# Mutating a minibinder against a Streptomyces ANTAR domain protein

The target is an ANTAR domain-containing protein from an unclassified Streptomyces.

Target sequence: MRDQENPRPSDEAGELEEKVAELRRAVVSHAVVDQAVGVVVAYCGLAPDAARDVLDDISRDSGTELRSVSERLVRWPHEGRLPDDLRRPLEAALDRRRGDTP

Starting binder: MEELRIELDGNVYEMAIDDDGRAYLSITDPDGDEYSLSFPFDEEDFDKAVYEFVDKAAYFSHSSESLRKVARFIGYFHGLFHAALRELKKQ

This is the structural model for those sequences.
Amino acid sequence: MRDQENPRPSDEAGELEEKVAELRRAVVSHAVVDQAVGVVVAYCGLAPDAARDVLDDISRDSGTELRSVSERLVRWPHEGRLPDDLRRPLEAALDRRRGDTP
Amino acid sequence: MEELRIELDGNVYEMAIDDDGRAYLSITDPDGDEYSLSFPFDEEDFDKAVYEFVDKAAYFSHSSESLRKVARFIGYFHGLFHAALRELKKQ
């Protein structure tokens, strides 16, 4: 009850705080998946929507949760290589979408 | 190099990474006023710039749907930035 008794400067300030919290929560809750999309965009030359479809295909083909696939893909820039167990599903997904390799 | 742009409710959100090792983020509102950040490839400055950009983007956003799309856009930039940073630092 104590913190609710303090008047806020305006309803606009409270609404902005809620929007910031909502945006930060959305960024955090999807951060690794969205980052993996960005990595695929950069390394494979795909538009973001196509890159997201590639992630979904890898997850489906490997039976691995999307976040787990994404966590490994995010490490690709740090390690400079993609593990073989991800490379094959990635290549298959790329072939399915464009018929070309990046 | 890499350039991402989306338009939501009249606001234009852009990010770009150029070959000179600079990154920028911007929001242009419907009145043509522009908020922008420019910073070198540095992981510490990147984290601060993204957090500041989030605060500004929340101010410009009008709906929960717009907020979600901006959040996704920021995530894309984060992954793309690290991939690009890796390639520029390899010399």

Every structure and outcome here comes from a computer prediction, not a laboratory measurement.

## Trial 1: D55->Y + G79->Y + A83->N

The binder's D55 forms a salt bridge with target R24, G79 grazes target Q35, G38 and V39, and A83 rests against target Y43. What do larger side chains do here?

Predicted affinity falls sharply, and the model cannot place the binder reliably. Lost charge pairing or crowding could be responsible. The starting design remains the parent, the best so far, on which the next trial builds.

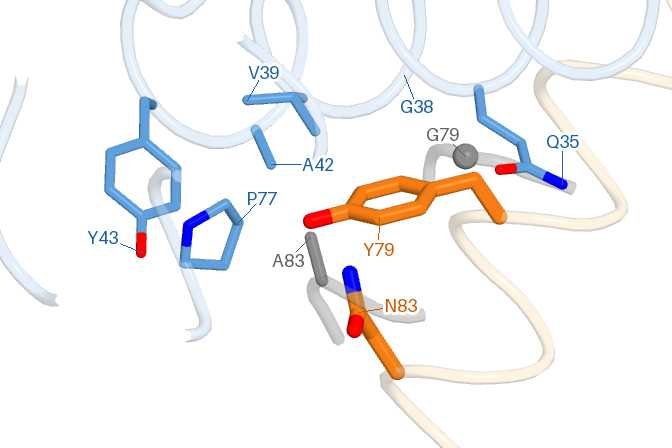
G79->Y and A83->N near target Q35, G38, V39 and Y43, with old side chains gray, new ones orange and target residues blue. Only one of the repeated predictions is pictured each time, with dashes for its possible hydrogen bonds; the discussion ignores those that don't recur across predictions.

## Trial 2: Y51->F + H78->K + A83->K

Binder Y51 brushes target R24, H78 hydrogen-bonds to target Q35, and A83 meets target Y43. How do a phenylalanine and two lysines fare?

Predicted binding is much weaker, with no dependable binding position. Lysine may be a poor substitute for the histidine ring or the compact alanine, but the effects cannot be separated.

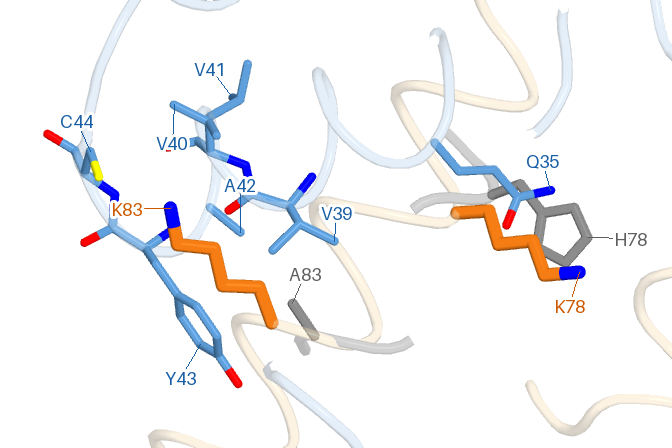
H78->K and A83->K, overlaid on the parent's pose, near target Q35 and Y43.

## Trial 3: L80->R

Binder L80 lies against target G38. Does arginine suit this spot?

This mutation alone is predicted to be highly damaging, leaving the binder's placement uncertain. Glycine has no side chain, and G38 has nonpolar neighbors, so arginine probably brings a charge onto a greasy patch with nothing to pair with.

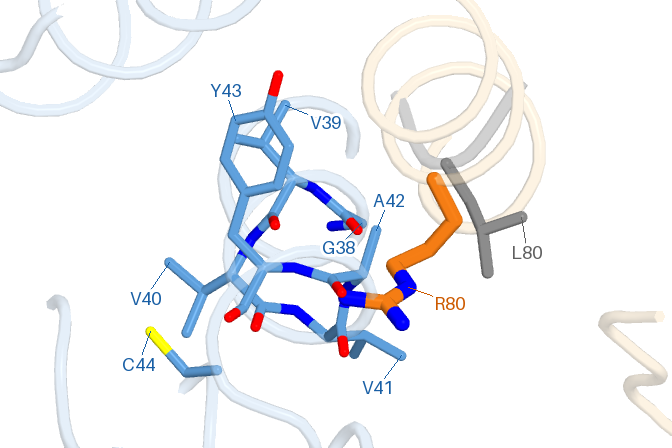
L80->R, overlaid on the parent's pose, near target G38, V41 and A42.

## Trial 4: S61->I

S61, in a binder loop, makes a backbone hydrogen bond with target K19. What happens when it becomes isoleucine?

Predicted affinity rises, and this design becomes the parent. I61 keeps the bond and also leans on K19, probably using the lysine's hydrocarbon stem as a nonpolar surface. The gain comes even though binder S64 loses its hydrogen bond to target E22 and binder L67 loses contact with K19.

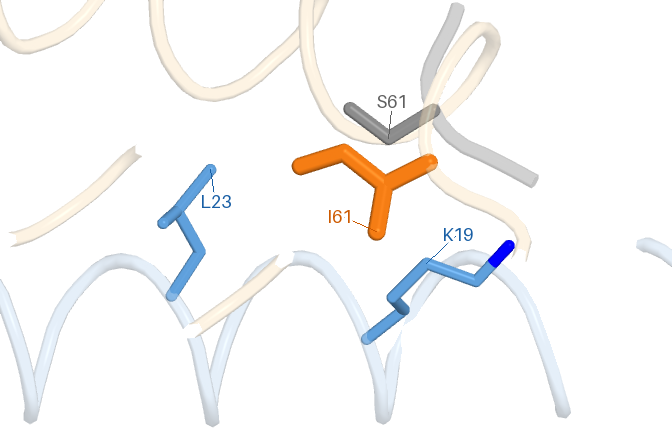
S61->I beside target K19 and L23.

## Trial 5: K90->R

Binder K90 has no lasting contact with the target. Does exchanging one positive side chain for another matter?

The swap is predicted to be tolerated, with essentially no change. R90 finds no consistent partner either, which likely explains the result. The parent keeps its lysine.

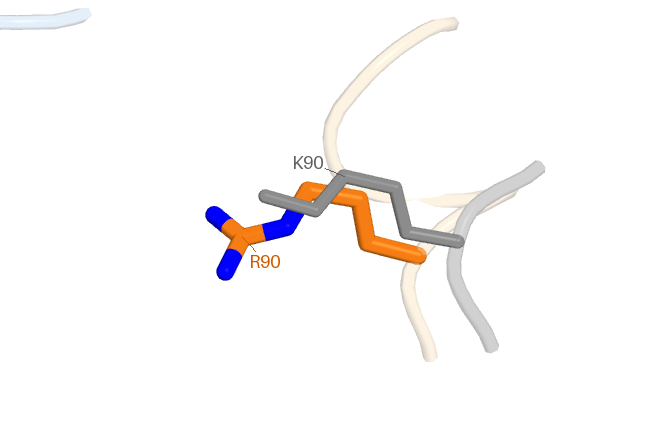
K90->R, with no target residue close enough to draw.

## Trial 6: L67->Y

Binder L67 nestles against target E22 and L23. What does an aromatic ring do in its place?

Predicted binding is weaker, so leucine stays. Y67 touches both residues plus target K19, and binder I61 reaches L23, but binder A58 loses its backbone hydrogen bond to K19. The ring may nudge the neighboring helix out of position, so added contact need not mean a better fit.

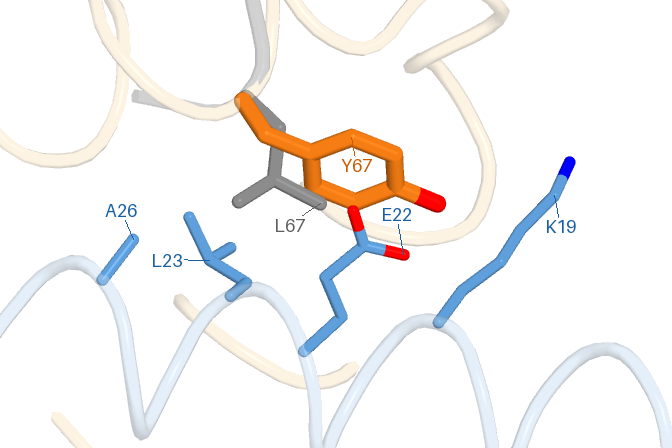
L67->Y among target K19, E22, L23 and A26.

## Trial 7: Y51->D + H82->E

In the current parent, binder Y51 lies against target R24 and shares a backbone hydrogen bond with it. Binder H82 skims target P77 and H78. How do two acidic side chains compare?

The pair is predicted to boost binding, and both are carried forward. D51 forms a salt bridge with R24, while E82 stays as marginal as the histidine was. Charge pairing is the likelier cause, though neither mutation is tested alone.

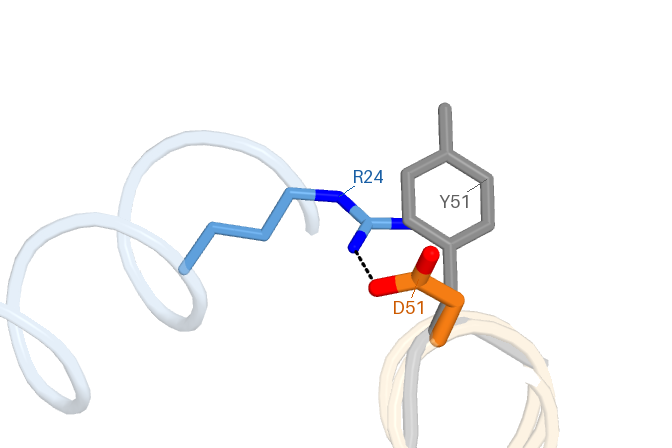
Y51->D beside target R24.

## Trial 8: D51->Q + I74->V + Y76->R

Binder D51 pairs with target R24, I74 contacts target V27, and Y76 covers target D34, V37 and P48. What comes of changing all three?

Predicted affinity is lower, and the parent stands. V74 and R76 keep the same partners, but neutral Q51 hardly reaches R24. The missing salt bridge is a plausible cause, although the other two may also fit less snugly.

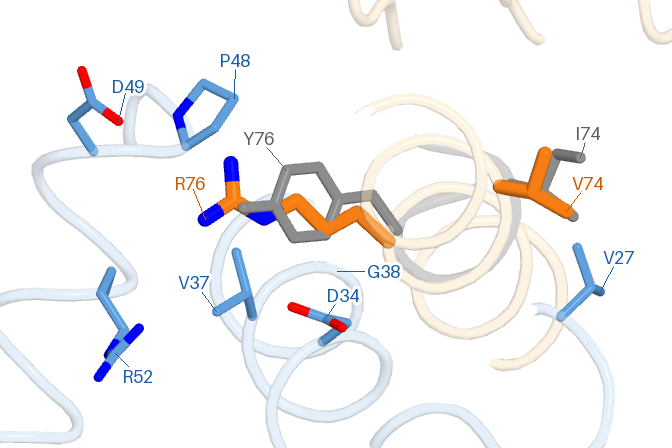
I74->V and Y76->R near target V27, D34, V37 and P48.

## Trial 9: L4->F + D51->V + Y59->S

L4, on a binder strand, touches target P48. Binder D51 holds target R24, and Y59 just reaches target L16. How does this combination fare?

It is predicted to diminish binding greatly. F4 has no steady partner, V51 only brushes R24, and S59 remains marginal at L16. Losing both the proline contact and the salt bridge probably accounts for the drop.

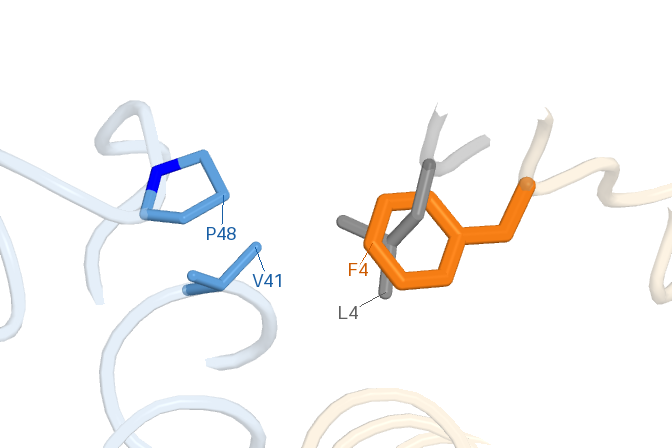
L4->F near target V41 and P48.

## Trial 10: V54->N + E87->D

Binder V54 sits against target L23 and R24, and E87 against target Y43. What do asparagine and aspartate make of these sites?

Predicted affinity drops steeply. N54 retains only L23, and the shorter D87 scarcely meets Y43. A polar amide likely suits the leucine surface poorly, and the lost reach at 87 may add to the cost.

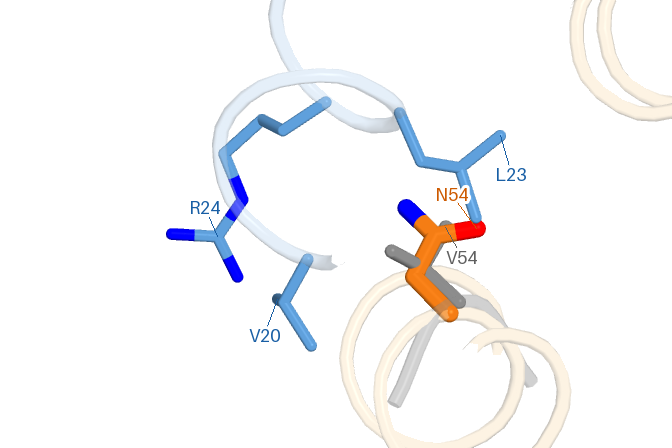
V54->N near target V20, L23 and R24.

## Trial 11: A58->K + G79->Q

Binder A58 tucks against target K19 and V20, while G79 lightly contacts target Q35, G38 and V39. How do long polar side chains behave here?

Predicted binding is far weaker, and no convincing complex emerges. Both sites may be short of space, and K58 would also bring a positive charge near K19.

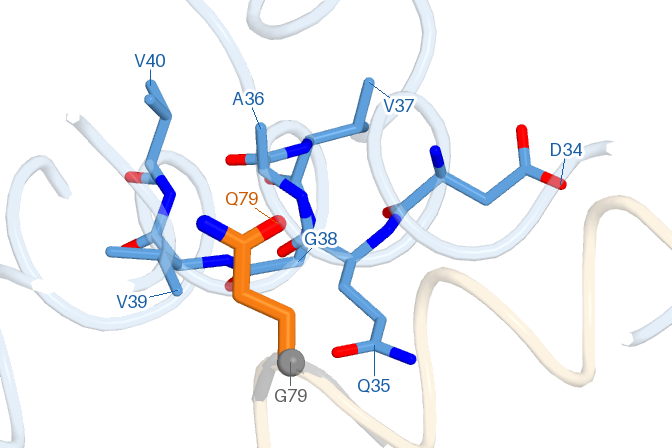
G79->Q, overlaid on the parent's pose, near target Q35, G38 and V39.

## Trial 12: D51->N + A58->S + I61->L

Binder D51 bridges to target R24, A58 meets target K19 and V20, and I61 leans on K19. What is the effect of three conservative swaps?

Predicted affinity falls, and none is kept. N51 touches and hydrogen-bonds to R24 but lacks the charge. S58 keeps its partners, while L61 retains only the backbone bond to K19. Binder S64 regains its bond to target E22, but binder V70 loses target L23. Small losses in charge pairing and shape may add up.

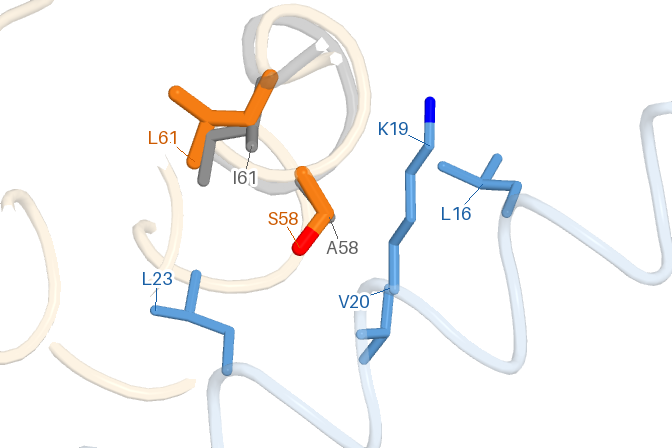
A58->S and I61->L near target L16, K19, V20 and L23.

## Trial 13: I61->M + V70->H + Y76->K

Binder I61 contacts target K19, V70 contacts target L23, and Y76 spans target D34, V37 and P48. How does the interface respond to these replacements?

The set is predicted to be severely damaging, and the model settles on no trustworthy arrangement. Putting polar groups against L23 and V37 could be the problem, but no single mutation can be blamed.

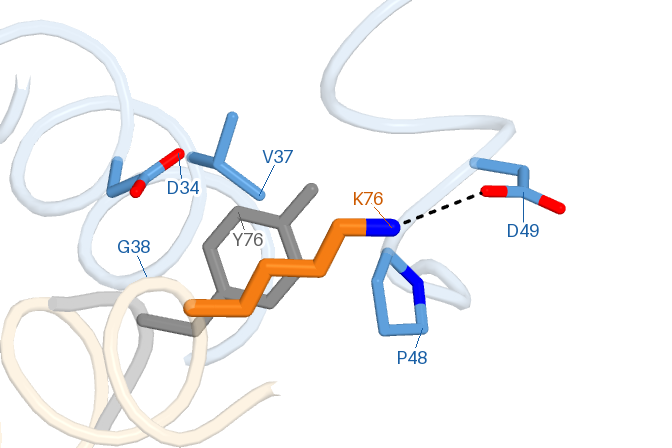
Y76->K near target D34, V37 and P48.

## Trial 14: Y59->E + R68->E + L80->M

Binder Y59 grazes target L16, R68 has no regular partner, and L80 lies over target G38. What do two glutamates and a methionine bring?

Predicted affinity is higher, making this the new parent. E59 settles against L16, E68 hydrogen-bonds to target H30, and M80 spreads across target G38, V41 and A42. Binder E2 also reaches A42. Methionine is flexible like the arginine tried earlier but uncharged, which probably suits this patch. Any of the three could contribute to the gain.

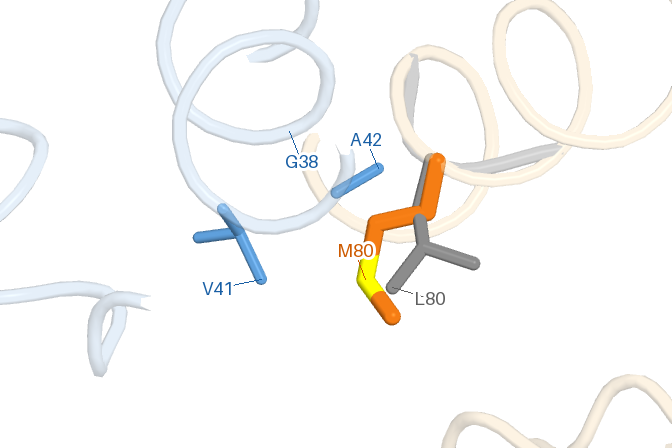
L80->M beside target G38, V41 and A42.

## Trial 15: V54->Y + G79->F + R86->Y

Binder V54 touches target L23, G79 skims target Q35, G38 and V39, and R86 rests on target P77. What follows when all three become aromatic?

Predicted binding is much weaker, with no reliable docking, so the parent is unchanged. The rings may hold the helices apart. Every replacement of G79 has accompanied a large predicted loss, suggesting a tight space, though other mutations were always present.

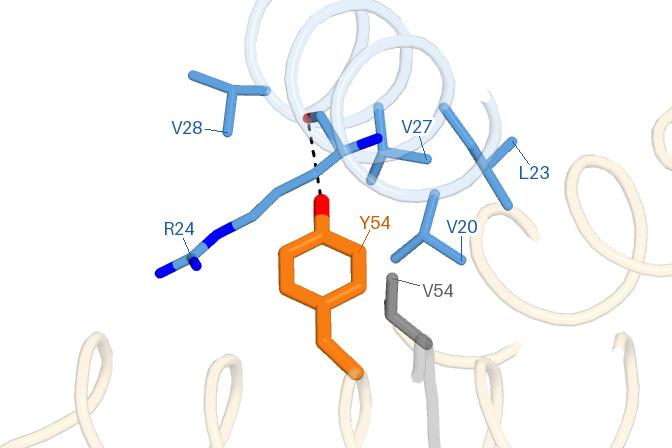
V54->Y near target V20, L23, R24 and V27.

## Trial 16: D45->E + D55->E + K90->R

Binder D45 and K90 have no stable target contacts, while D55 forms a salt bridge with target R24. Do swaps that preserve charge make a difference?

Together they are predicted to be advantageous, and all are kept. E45 remains without a partner, E55 trades the salt bridge for contact with target V20, and R90 brushes target P77 through G80. Binder R86 now touches and hydrogen-bonds to target H78. Because D51 still pairs with R24, the bridge from 55 may be dispensable. K90->R was neutral in an earlier parent, and the source of this gain is unresolved.

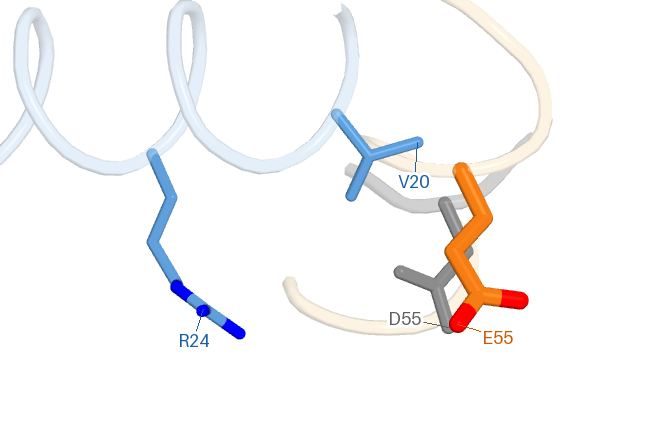
D55->E near target V20 and R24.

## The resulting design

The best design is the one from trial 16, carrying D45->E + Y51->D + D55->E + Y59->E + S61->I + R68->E + L80->M + H82->E + K90->R. Its predicted binding is far stronger than the starting binder's, and its interface is modelled with confidence.

Final binder: MEELRIELDGNVYEMAIDDDGRAYLSITDPDGDEYSLSFPFDEEEFDKAVDEFVEKAAEFIHSSESLEKVARFIGYFHGMFEAALRELKRQ

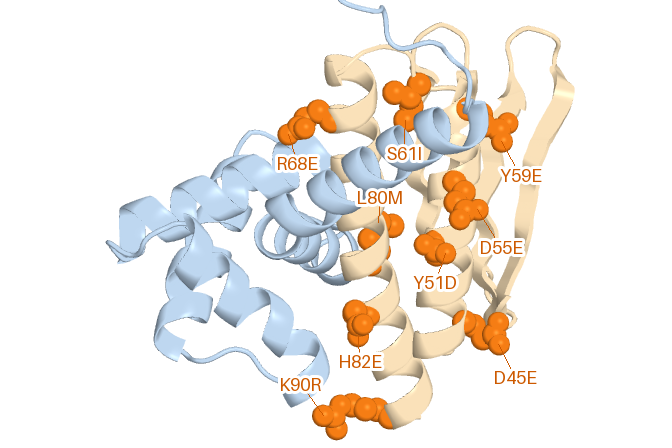
The final complex, with the target pale blue, the binder pale orange and side chains that differ from the start as orange spheres.

## What this target wants

The predictions favor modest nonpolar side chains along target K19, V20, L23, A26 and V27, supplied by binder V54, A58, L67, V70, A71 and I74, with isoleucine at 61 beside K19. Further along, they favor an uncharged, hydrophobic residue at 80 over target G38 and V41. The best design also retains Y76 and L4 at target P48, R72 at target D34, and small residues at 79 and 83.

Among polar contacts, they favor aspartate at 51 opposite target R24. Hydrogen bonds from binder E68 to target H30, binder H78 to target Q35, and binder R86 to target H78 complete the modelled interface.

The clearest things to avoid are arginine at 80 and tyrosine at 67, each predicted to be damaging on its own. Combined mutations also argue, less firmly, against enlarging G79 or A83, replacing V54, A58 or V70 with polar or bulky residues, and removing the charge from D51.